# Recognition of a response regulator receiver protein by a minibinder

The target was a response regulator receiver protein from Desulfovibrionaceae.

Target sequence: MTSARVMIVEDEAITAMATGAMLKRLGHVVAASVSTGEAALEAFFRHAPDLVLMDIRLDGDMDGIETACRMRRESNVPVVFVTAYVDERTRRLAAEAGPLAFVAKPLDEYDLDALLGQLPEIQAR

Starting minibinder: RRRRREERSERIAEQLEFLLRDEELAELFLDILINVLGPRYGDQAERVKAIAGDPERLAEEVRRLFEQHPEVQDRFARELERHMRAEEQ

Computed backbone of the complex, before any changes:
């Protein structure tokens, strides 16, 4: 069994809890669950996750796109943007971070399992 | 603004129902929520306890509670985050 270490960046606590529960049911680990871009960057360097689930809209000064861009300057970590609504302009800006995918909220177990299945490095653990 | 809040509230209710159908997760959720409500929100705490075995009703009651009392949602979020940080590896 291969288990991924996944970071959740989500400012809504219930959403974060639900996502974490889905990951655990699928046999994966929540490496960190944070609510701001700054906390995400700090946790990212501490935990070295296999995948980052990033909400585009975060509380605070740094949104999810900027957060992902900063992570990707330091690492090739796969980032998946999870969002309720994305207009064309926001989608183009987010694409510059080179995300693995965009997924609409609410995230379900089927979508999550499919995303994790795209990570060949999970099996190389 | 009002439409955005309503859409967020509806998404929360769906995720609550999913989460609360798992007994262990529901127990953790309720433990945190009851502690956050405290004596000030005693009436709300009793309503939540009375329907704890019905995930659909509980999810709707919690959604309404957070909508009416954003300060309770804020405290719940902070307490849940503290719990999740304690589980970090």
């Amino acid at each position: 069994m291969t288990s991924a270490r996944v970071m959740i960046v989500e400012d809504e606590a219930i959403t974060a809890m639900a996502t974490g529960a889905m990951l655990k049911r699928l046999g994966h680990v929540v490496a960190a669950s944070v609510s701001t871009g700054e906390a995400a960057l700090e946790a990212f360097f501490r935990h070295a996750p296999d995948l980052v689930l990033m909400d585009i809209r975060l509380d605070g000064d740094m949104d999810g796109i900027e957060t992902a861009c900063r992570m990707r300057r330091e690492s090739n970590v796969p980032v998946v943007f999870v969002t309720a609504y994305v207009d064309e302009r926001t989608r183009r800006l987010a694409a510059e971070a080179g995300p693995l995918a965009f997924v609409a909220k609410p995230l379900d177990e089927y979508d999550l399992d499919a995303l994790l299945g795209q990570l060949p490095e999970i099996q190389a653990r | 603004r009002r439409r955005r809040r309503e859409e967020r509230s509806e998404r929360i209710a769906e995720q609550l129902e999913f989460l609360l159908r798992d007994e262990e997760l529901a127990e953790l959720f309720l433990d945190i929520l009851i502690n956050v409500l405290g004596p000030r929100y005693g009436d709300q705490a009793e309503r939540v306890k009375a329907i704890a075995g019905d995930p659909e009703r509980l999810a709707e009651e919690v959604r309404r509670l957070f909508e009416q009392h954003p300060e309770v949602q804020d405290r719940f979020a902070r307490e849940l985050e503290r719990h999740m940080r304690a589980e970090e590896q």

All structures and binding outcomes here were predicted from modeled complexes of the two proteins, not measured.

## The binder's first helix

Trial 1 made the change L19->M in the binder's first helix, where the leucine lay against target M17 and A18. By the model's reckoning, the variant was a weaker binder than the starting sequence, which remained the working design. The variant could not be placed reliably on the target. A branched leucine may have fitted this nonpolar patch better than a longer, more flexible methionine.

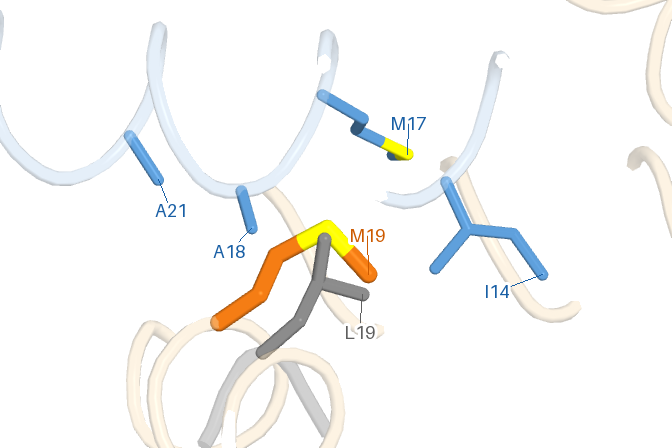
L19->M, with the old side chain in gray, the new one in orange, and target I14, M17, A18 and A21 in blue. In every panel, a dashed line is a polar contact in that particular model; a bond that most other predictions lack is treated as absent in the text.

Trial 2 introduced R11->N/L16->Q in the same helix, where R11 touched target A84 and L16 touched target I14. Together, the changes decreased the binder's predicted affinity and were dropped. No dependable complex emerged. A polar amide would be a poor partner for target I14, although the two changes were not separated.

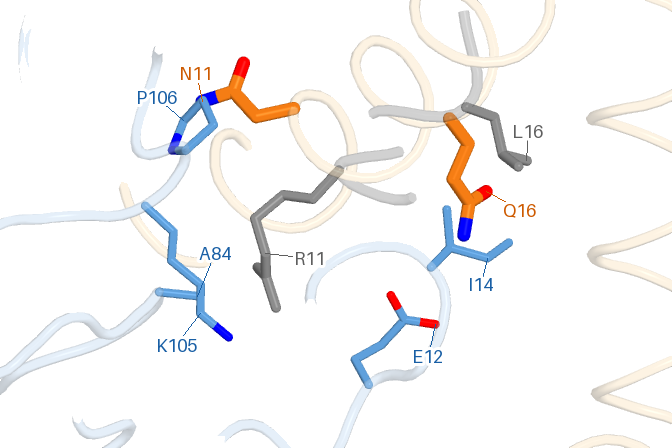
R11->N/L16->Q near target E12, I14, A84, K105 and P106.

Trial 3 tested R4->Y near the start of the helix, where the arginine had no lasting contact with the target. In summary, this was a neutral change in the prediction, and it was not kept. The tyrosine met target Y85 and binder R11 reached target P106, but these contacts were perhaps too peripheral to matter.

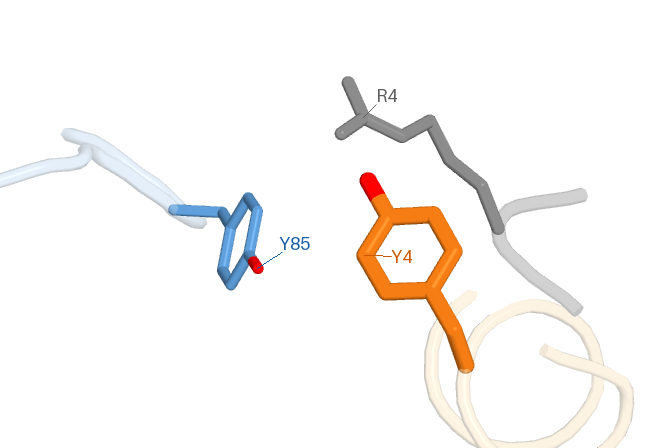
R4->Y beside target Y85, with the old binder laid onto the new pose.

Trial 4 combined I12->V/L19->F, altering residues that rested on target E12 and on target M17 and A18, respectively. The model judged the variant a weaker binder than the working design, which stood. Its position on the target was uncertain. An aromatic ring may have been too bulky for binder position 19, though the shorter valine could also have contributed.

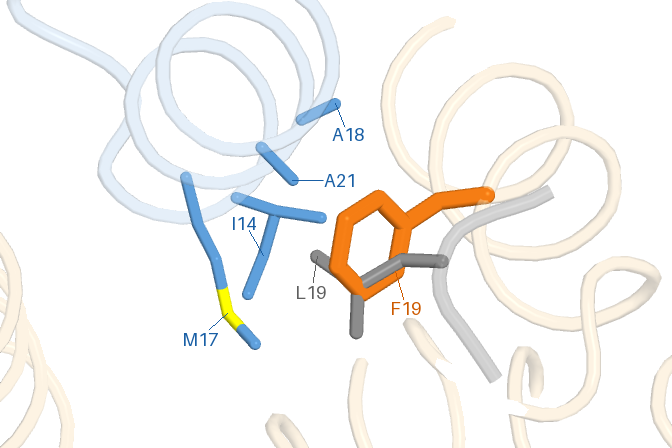
L19->F among target I14, M17, A18 and A21.

## The fifth helix and its neighbors

Trial 5 made the change Q73->H in the binder's fifth helix, where the glutamine formed a hydrogen bond to target E12. The change increased predicted affinity and entered the working design. The histidine only grazed target E12 and I14, while binder R11 gained contact with target K105 and binder Q15 with target A18. With a hydrogen bond lost, the local contacts did not explain the gain; a small shift in the seating of the first helix was one possibility.

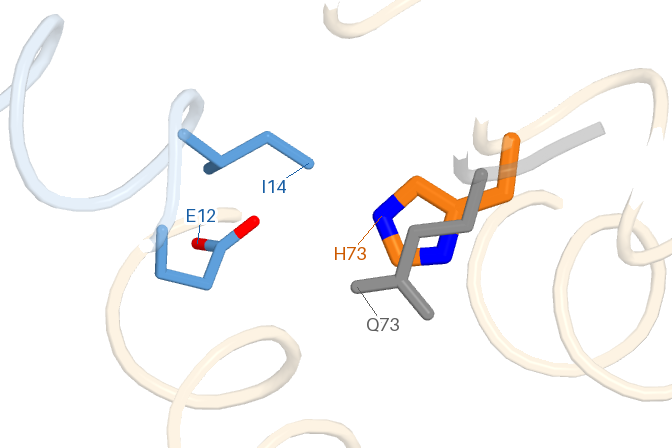
Q73->H beside target E12 and I14.

Trial 6 paired L16->H/E88->S. Binder L16 lay on target I14, while E88, in the tail beyond the fifth helix, touched target A32 and hydrogen-bonded to target H47. The predicted result was a large setback, and the pair was discarded. The model found no convincing arrangement for the complex. As in trial 2, a more polar residue had replaced L16, which suggested that target I14 needed a nonpolar partner, but shortening E88 may have added to the loss.

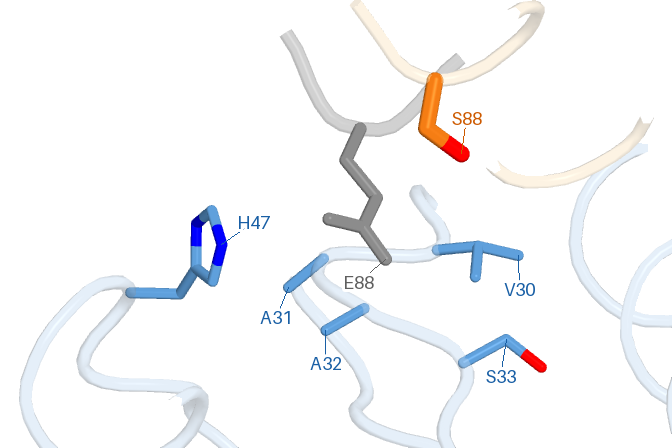
E88->S near target V30, A31, A32, S33 and H47.

Trial 7 introduced E81->R/H83->W in the fifth helix. The glutamate only brushed target S35, and the histidine had no regular partner on the target. By the model's estimate, the variant was a far stronger binder, and it became the working design.

Binder R81 lay across target A13 and hydrogen-bonded to target S33 and the backbone of target E10. Binder L80 gained contact with target I14, although R11 left target K105 and E88 lost its bond to target H47. Arginine's long stem and hydrogen-bond donors plausibly suited this mixed surface. W83 formed no lasting target contact, but an indirect contribution could not be excluded.

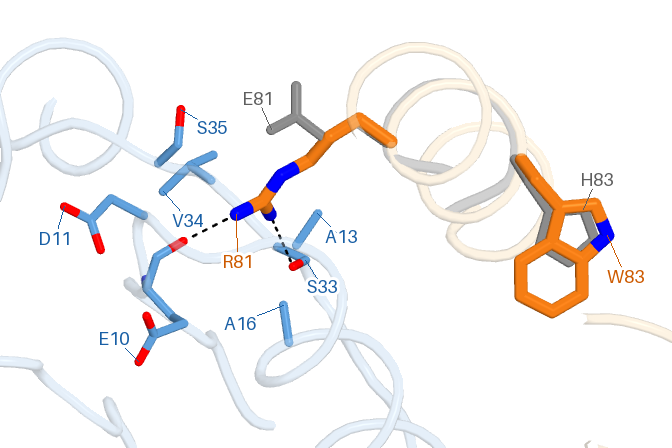
E81->R/H83->W with target E10, D11, A13, A16, S33, V34 and S35.

## The target helix from I14 to R25 and its flanks

Trial 8 made the changes E14->V/F18->Y in the first helix. The glutamate touched target P106, and the phenylalanine lay over target A18, M22 and R25. The pair raised the binder's computed affinity and was carried forward. V14 stayed on target P106, while Y18 kept the ring's contacts, reached target E109, and hydrogen-bonded to both target R25 and E109. The hydroxyl probably suited the charged rim of this patch, and valine may also have been a better neighbor for proline.

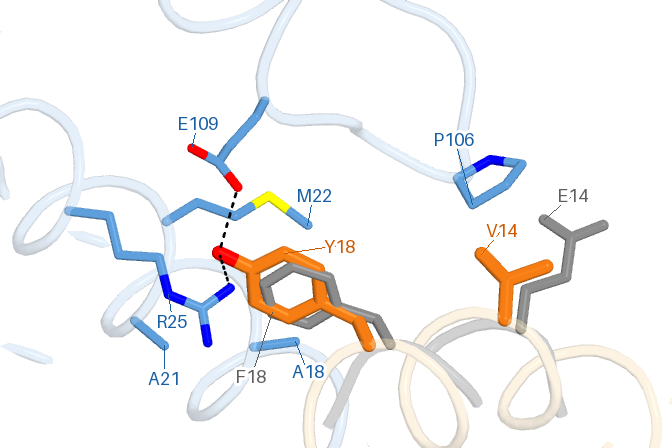
E14->V/F18->Y against target A18, A21, M22, R25, P106 and E109.

Trial 9 tested L19->F/R81->E, replacing the leucine on target M17 and A18 and the arginine that engaged target E10, A13 and S33. In sum, the prediction was a large setback, and neither change was retained. No reliable complex was obtained. Crowding at position 19 and the return of a negative charge near the target's acidic E10 loop were both plausible causes.

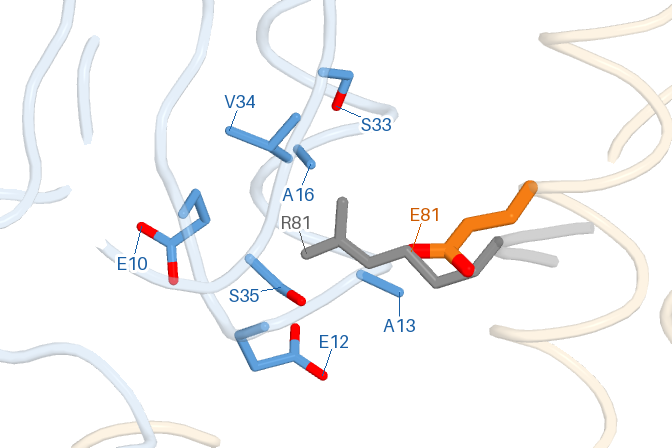
R81->E near target E10, E12, A13, S33 and S35.

Trial 10 combined R11->K/D22->L. Binder R11 by then had no steady partner, whereas D22, in the loop after the first helix, formed a salt bridge with target R25. The model rated the variant a weaker binder than the working design, and it was set aside.

K11 stayed free of the target, and L22 leaned on target R25 without pairing with its charge. Binder L25 gained contact with target M17, but Y18 lost target A18 and M84 lost target A13. A greasy loop residue beside a charge may have disturbed the binder's seating, though the lysine's share was unknown.

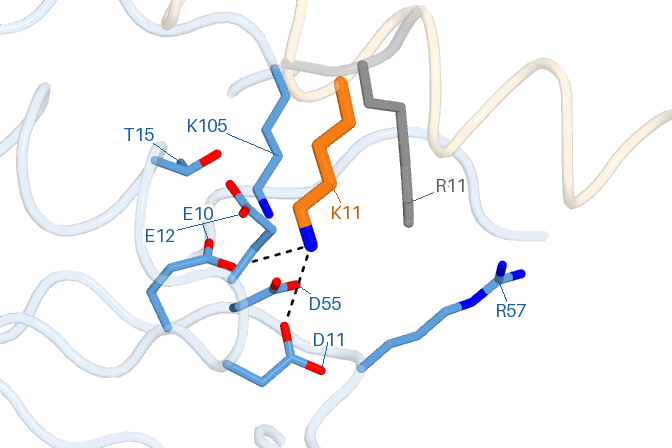
R11->K with target E10, D11, E12, T15, D55, R57 and K105.

Trial 11 introduced I12->V/L25->Y. Binder I12 touched target E12, and L25, in the second helix, skimmed target M17, A21 and R25. The changes left predicted affinity about the same and were not adopted.

V12 met target E12 and I14, and Y25 settled on target M17 and A21. Binder Q15 gained target P106 and a hydrogen bond to the backbone of target L107, while Y18 lost target A18. The gains and the loss may have canceled. Valine's apparent tolerance here also pointed to L19->F as the likelier problem in trial 4.

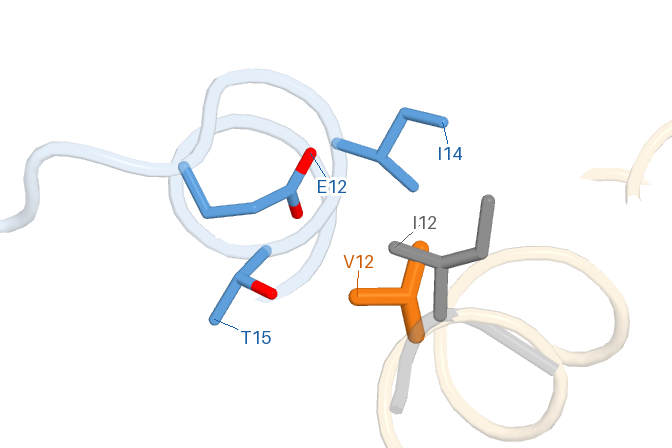
I12->V beside target E12, I14 and T15.

Trial 12 made the change L65->I in the fourth helix, at a residue with no lasting target contact. It amounted to a neutral change in the model, and leucine was retained. Isoleucine likewise stayed off the target, and the similar side chain presumably left the fold undisturbed.

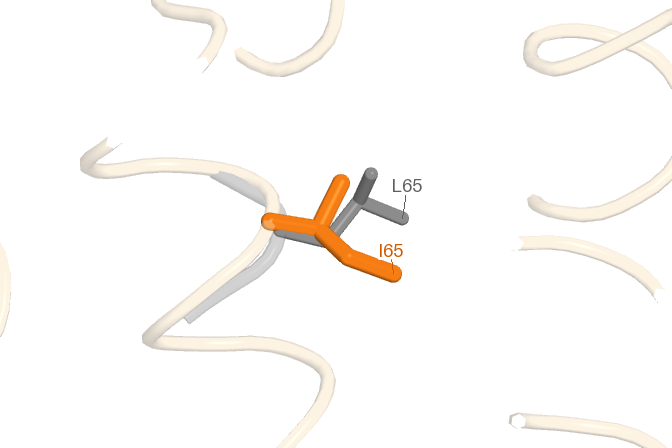
L65->I, with no target residue near enough to be drawn.

Trial 13 paired V14->F/R81->V. The valine rested on target P106, and the arginine spanned target E10, A13 and S33. By the model's reckoning, the variant was about as good a binder as the working design, which stayed in place.

F14 spread over target M22, P106 and D108, whereas V81 scarcely reached target A13 and made none of the arginine's hydrogen bonds. Binder Y18 lost its packing against target A18 and E109. The larger ring may have compensated for these losses, or R81 may have mattered less than its contacts implied.

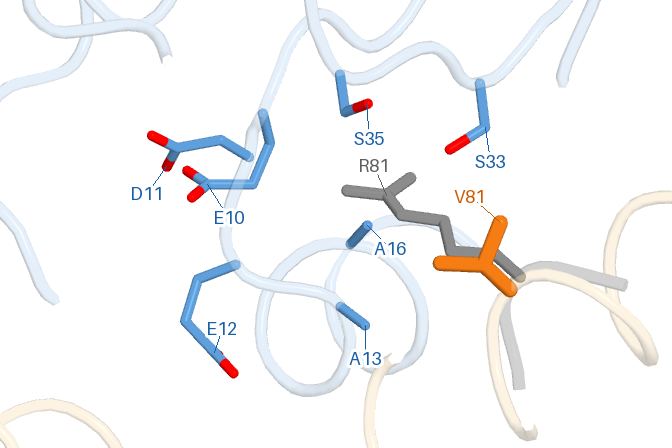
R81->V near target E10, A13, A16, S33 and S35.

## The nonpolar center around target I14 and M17

Trial 14 tested L19->K/L80->Q. Binder L19 covered target M17 and A18 from the first helix, and L80 covered target A13, I14 and M17 from the fifth. The changes sharply decreased predicted affinity and were rejected. The variant had no trustworthy placement. Charged and polar groups are costly to bury without partners, so either change could have spoiled this patch.

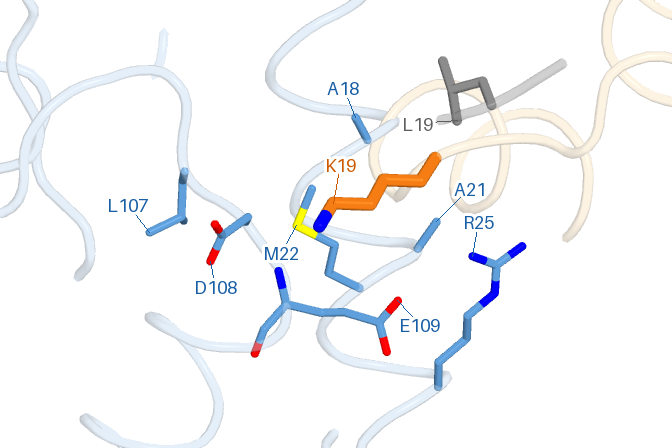
L19->K, with the variant laid onto the earlier design's pose, near target A18, A21, M22, R25 and E109.

Trial 15 made the change F76->Y in the fifth helix, where the ring lay against target I14. The computed outcome was a large setback, so phenylalanine stayed. The tyrosine still touched target I14 and binder R4 reached target R57, but Y18 lost packing against target A18 and E109, and M84 lost target A13. The added hydroxyl probably found neither room nor a bonding partner and shifted the binder, in contrast to the same substitution at position 18, where polar partners were available.

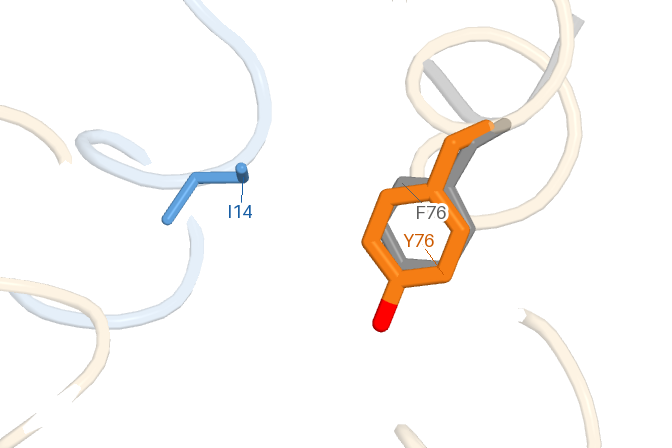
F76->Y against target I14.

## The rim of the interface

Trial 16 introduced D22->S/L28->F. The aspartate formed the salt bridge to target R25, and the leucine, in the second helix, lightly touched target M17. The model found the variant about as good a binder as the working design, and it was not taken up.

S22 had no steady target contact, F28 rested on target M17, and binder Q89 gained a backbone hydrogen bond to target R5. Either these gains offset the missing salt bridge or the bridge was worth little, so its loss alone need not have explained trial 10.

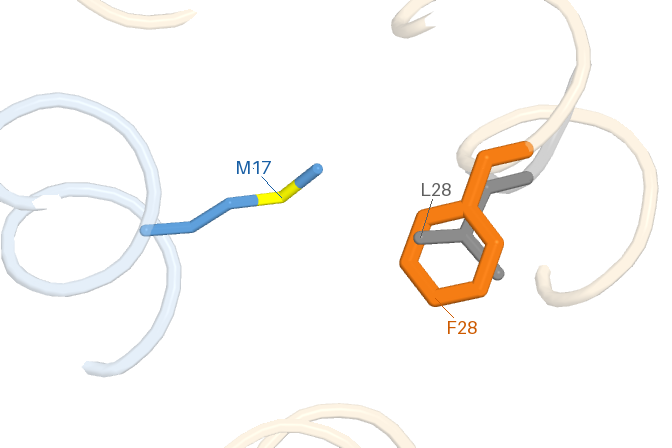
L28->F beside target M17.

Trial 17 combined Y18->R/E88->F. The tyrosine covered target A18 and M22 and bonded to target R25 and E109, while the glutamate touched target A32 and bonded to the backbone of target S33. The changes greatly lowered expected affinity and were discarded.

R18 held no lasting contact, and F88 lay on target V30 and S33 without the hydrogen bond. Binder Q15 lost target A18, and M84 lost target A13. Removing the ring and placing a positive charge near target R25 seemed the likelier cause, though it was not isolated.

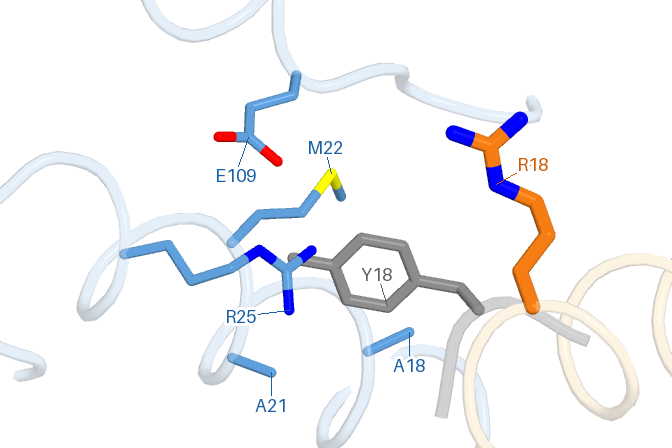
Y18->R with target A18, A21, M22, R25 and E109.

Trial 18 tested L28->E, at the leucine that just reached target M17. In summary, the model indicated a neutral change, and it was not kept. The glutamate made no steady target contact. Since position 28 had accepted both a ring and a charge, it probably lay at the exposed edge of the site.

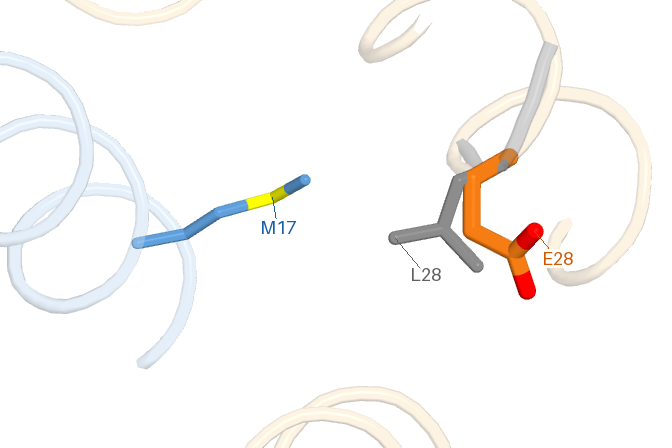
L28->E near target M17.

Trial 19 paired Y18->F/R81->M, replacing the side chains that hydrogen-bonded to target R25 and E109 and to target E10 and S33, respectively. By the model's estimate, the variant was a weaker binder, and the working design was retained. F18 lay on target A18, A21, M22 and R25, and M81 on target A13. Packing thus largely survived while the hydrogen bonds disappeared, suggesting that polar contacts helped at one or both positions.

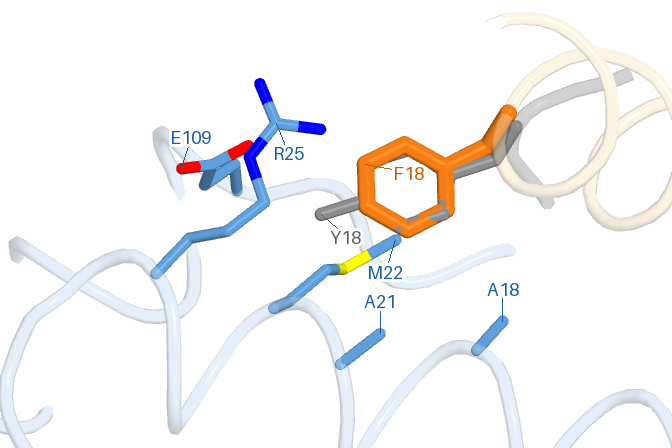
Y18->F among target A18, A21, M22, R25 and E109.

## The interface as a whole

The best design was the one reached in trial 8. It carried E14->V/F18->Y/Q73->H/E81->R/H83->W and was predicted to bind far better than the starting design, in a confidently modeled complex.

Final sequence: RRRRREERSERIAVQLEYLLRDEELAELFLDILINVLGPRYGDQAERVKAIAGDPERLAEEVRRLFEQHPEVHDRFARELRRWMRAEEQ

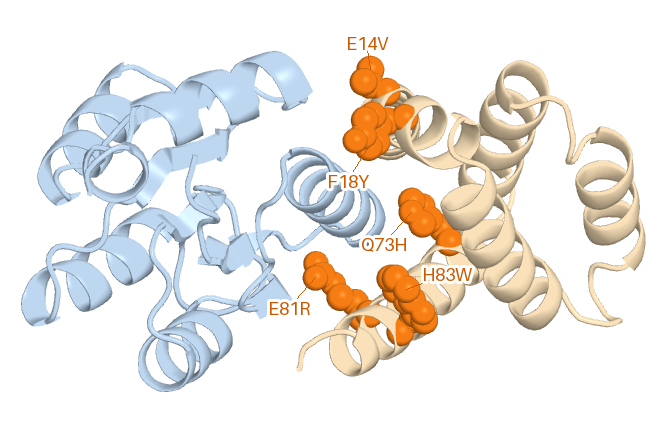
The whole final complex, with the target in pale blue, the binder in pale orange, and side chains that differ from the start as orange spheres.

The predictions favored a nonpolar cover for target A13, I14, M17 and A18, supplied by binder L16, L19, F66, F76, L80 and M84. Every variant that replaced L16, L19 or L80 fared worse, mostly alongside another change. Single changes supported leucine over methionine at position 19 and, strongly, phenylalanine over tyrosine at 76.

Around that center, they favored side chains that combined packing with hydrogen bonds: tyrosine at binder position 18, facing target M22, R25 and E109, and arginine at 81, facing target E10, A13 and S33. These arrived with V14 and W83, respectively, so their separate shares remained unknown, and valine at 81 was tolerated alongside F14. Histidine at 73 helped on its own, while the changes tried at binder positions 4, 25, 28 and 65 brought no predicted gain.

The features to avoid, by these predictions, were polar groups in the center, extra bulk at position 19, and probably charges placed near like charges on the target, as with arginine at 18 or glutamate at 81.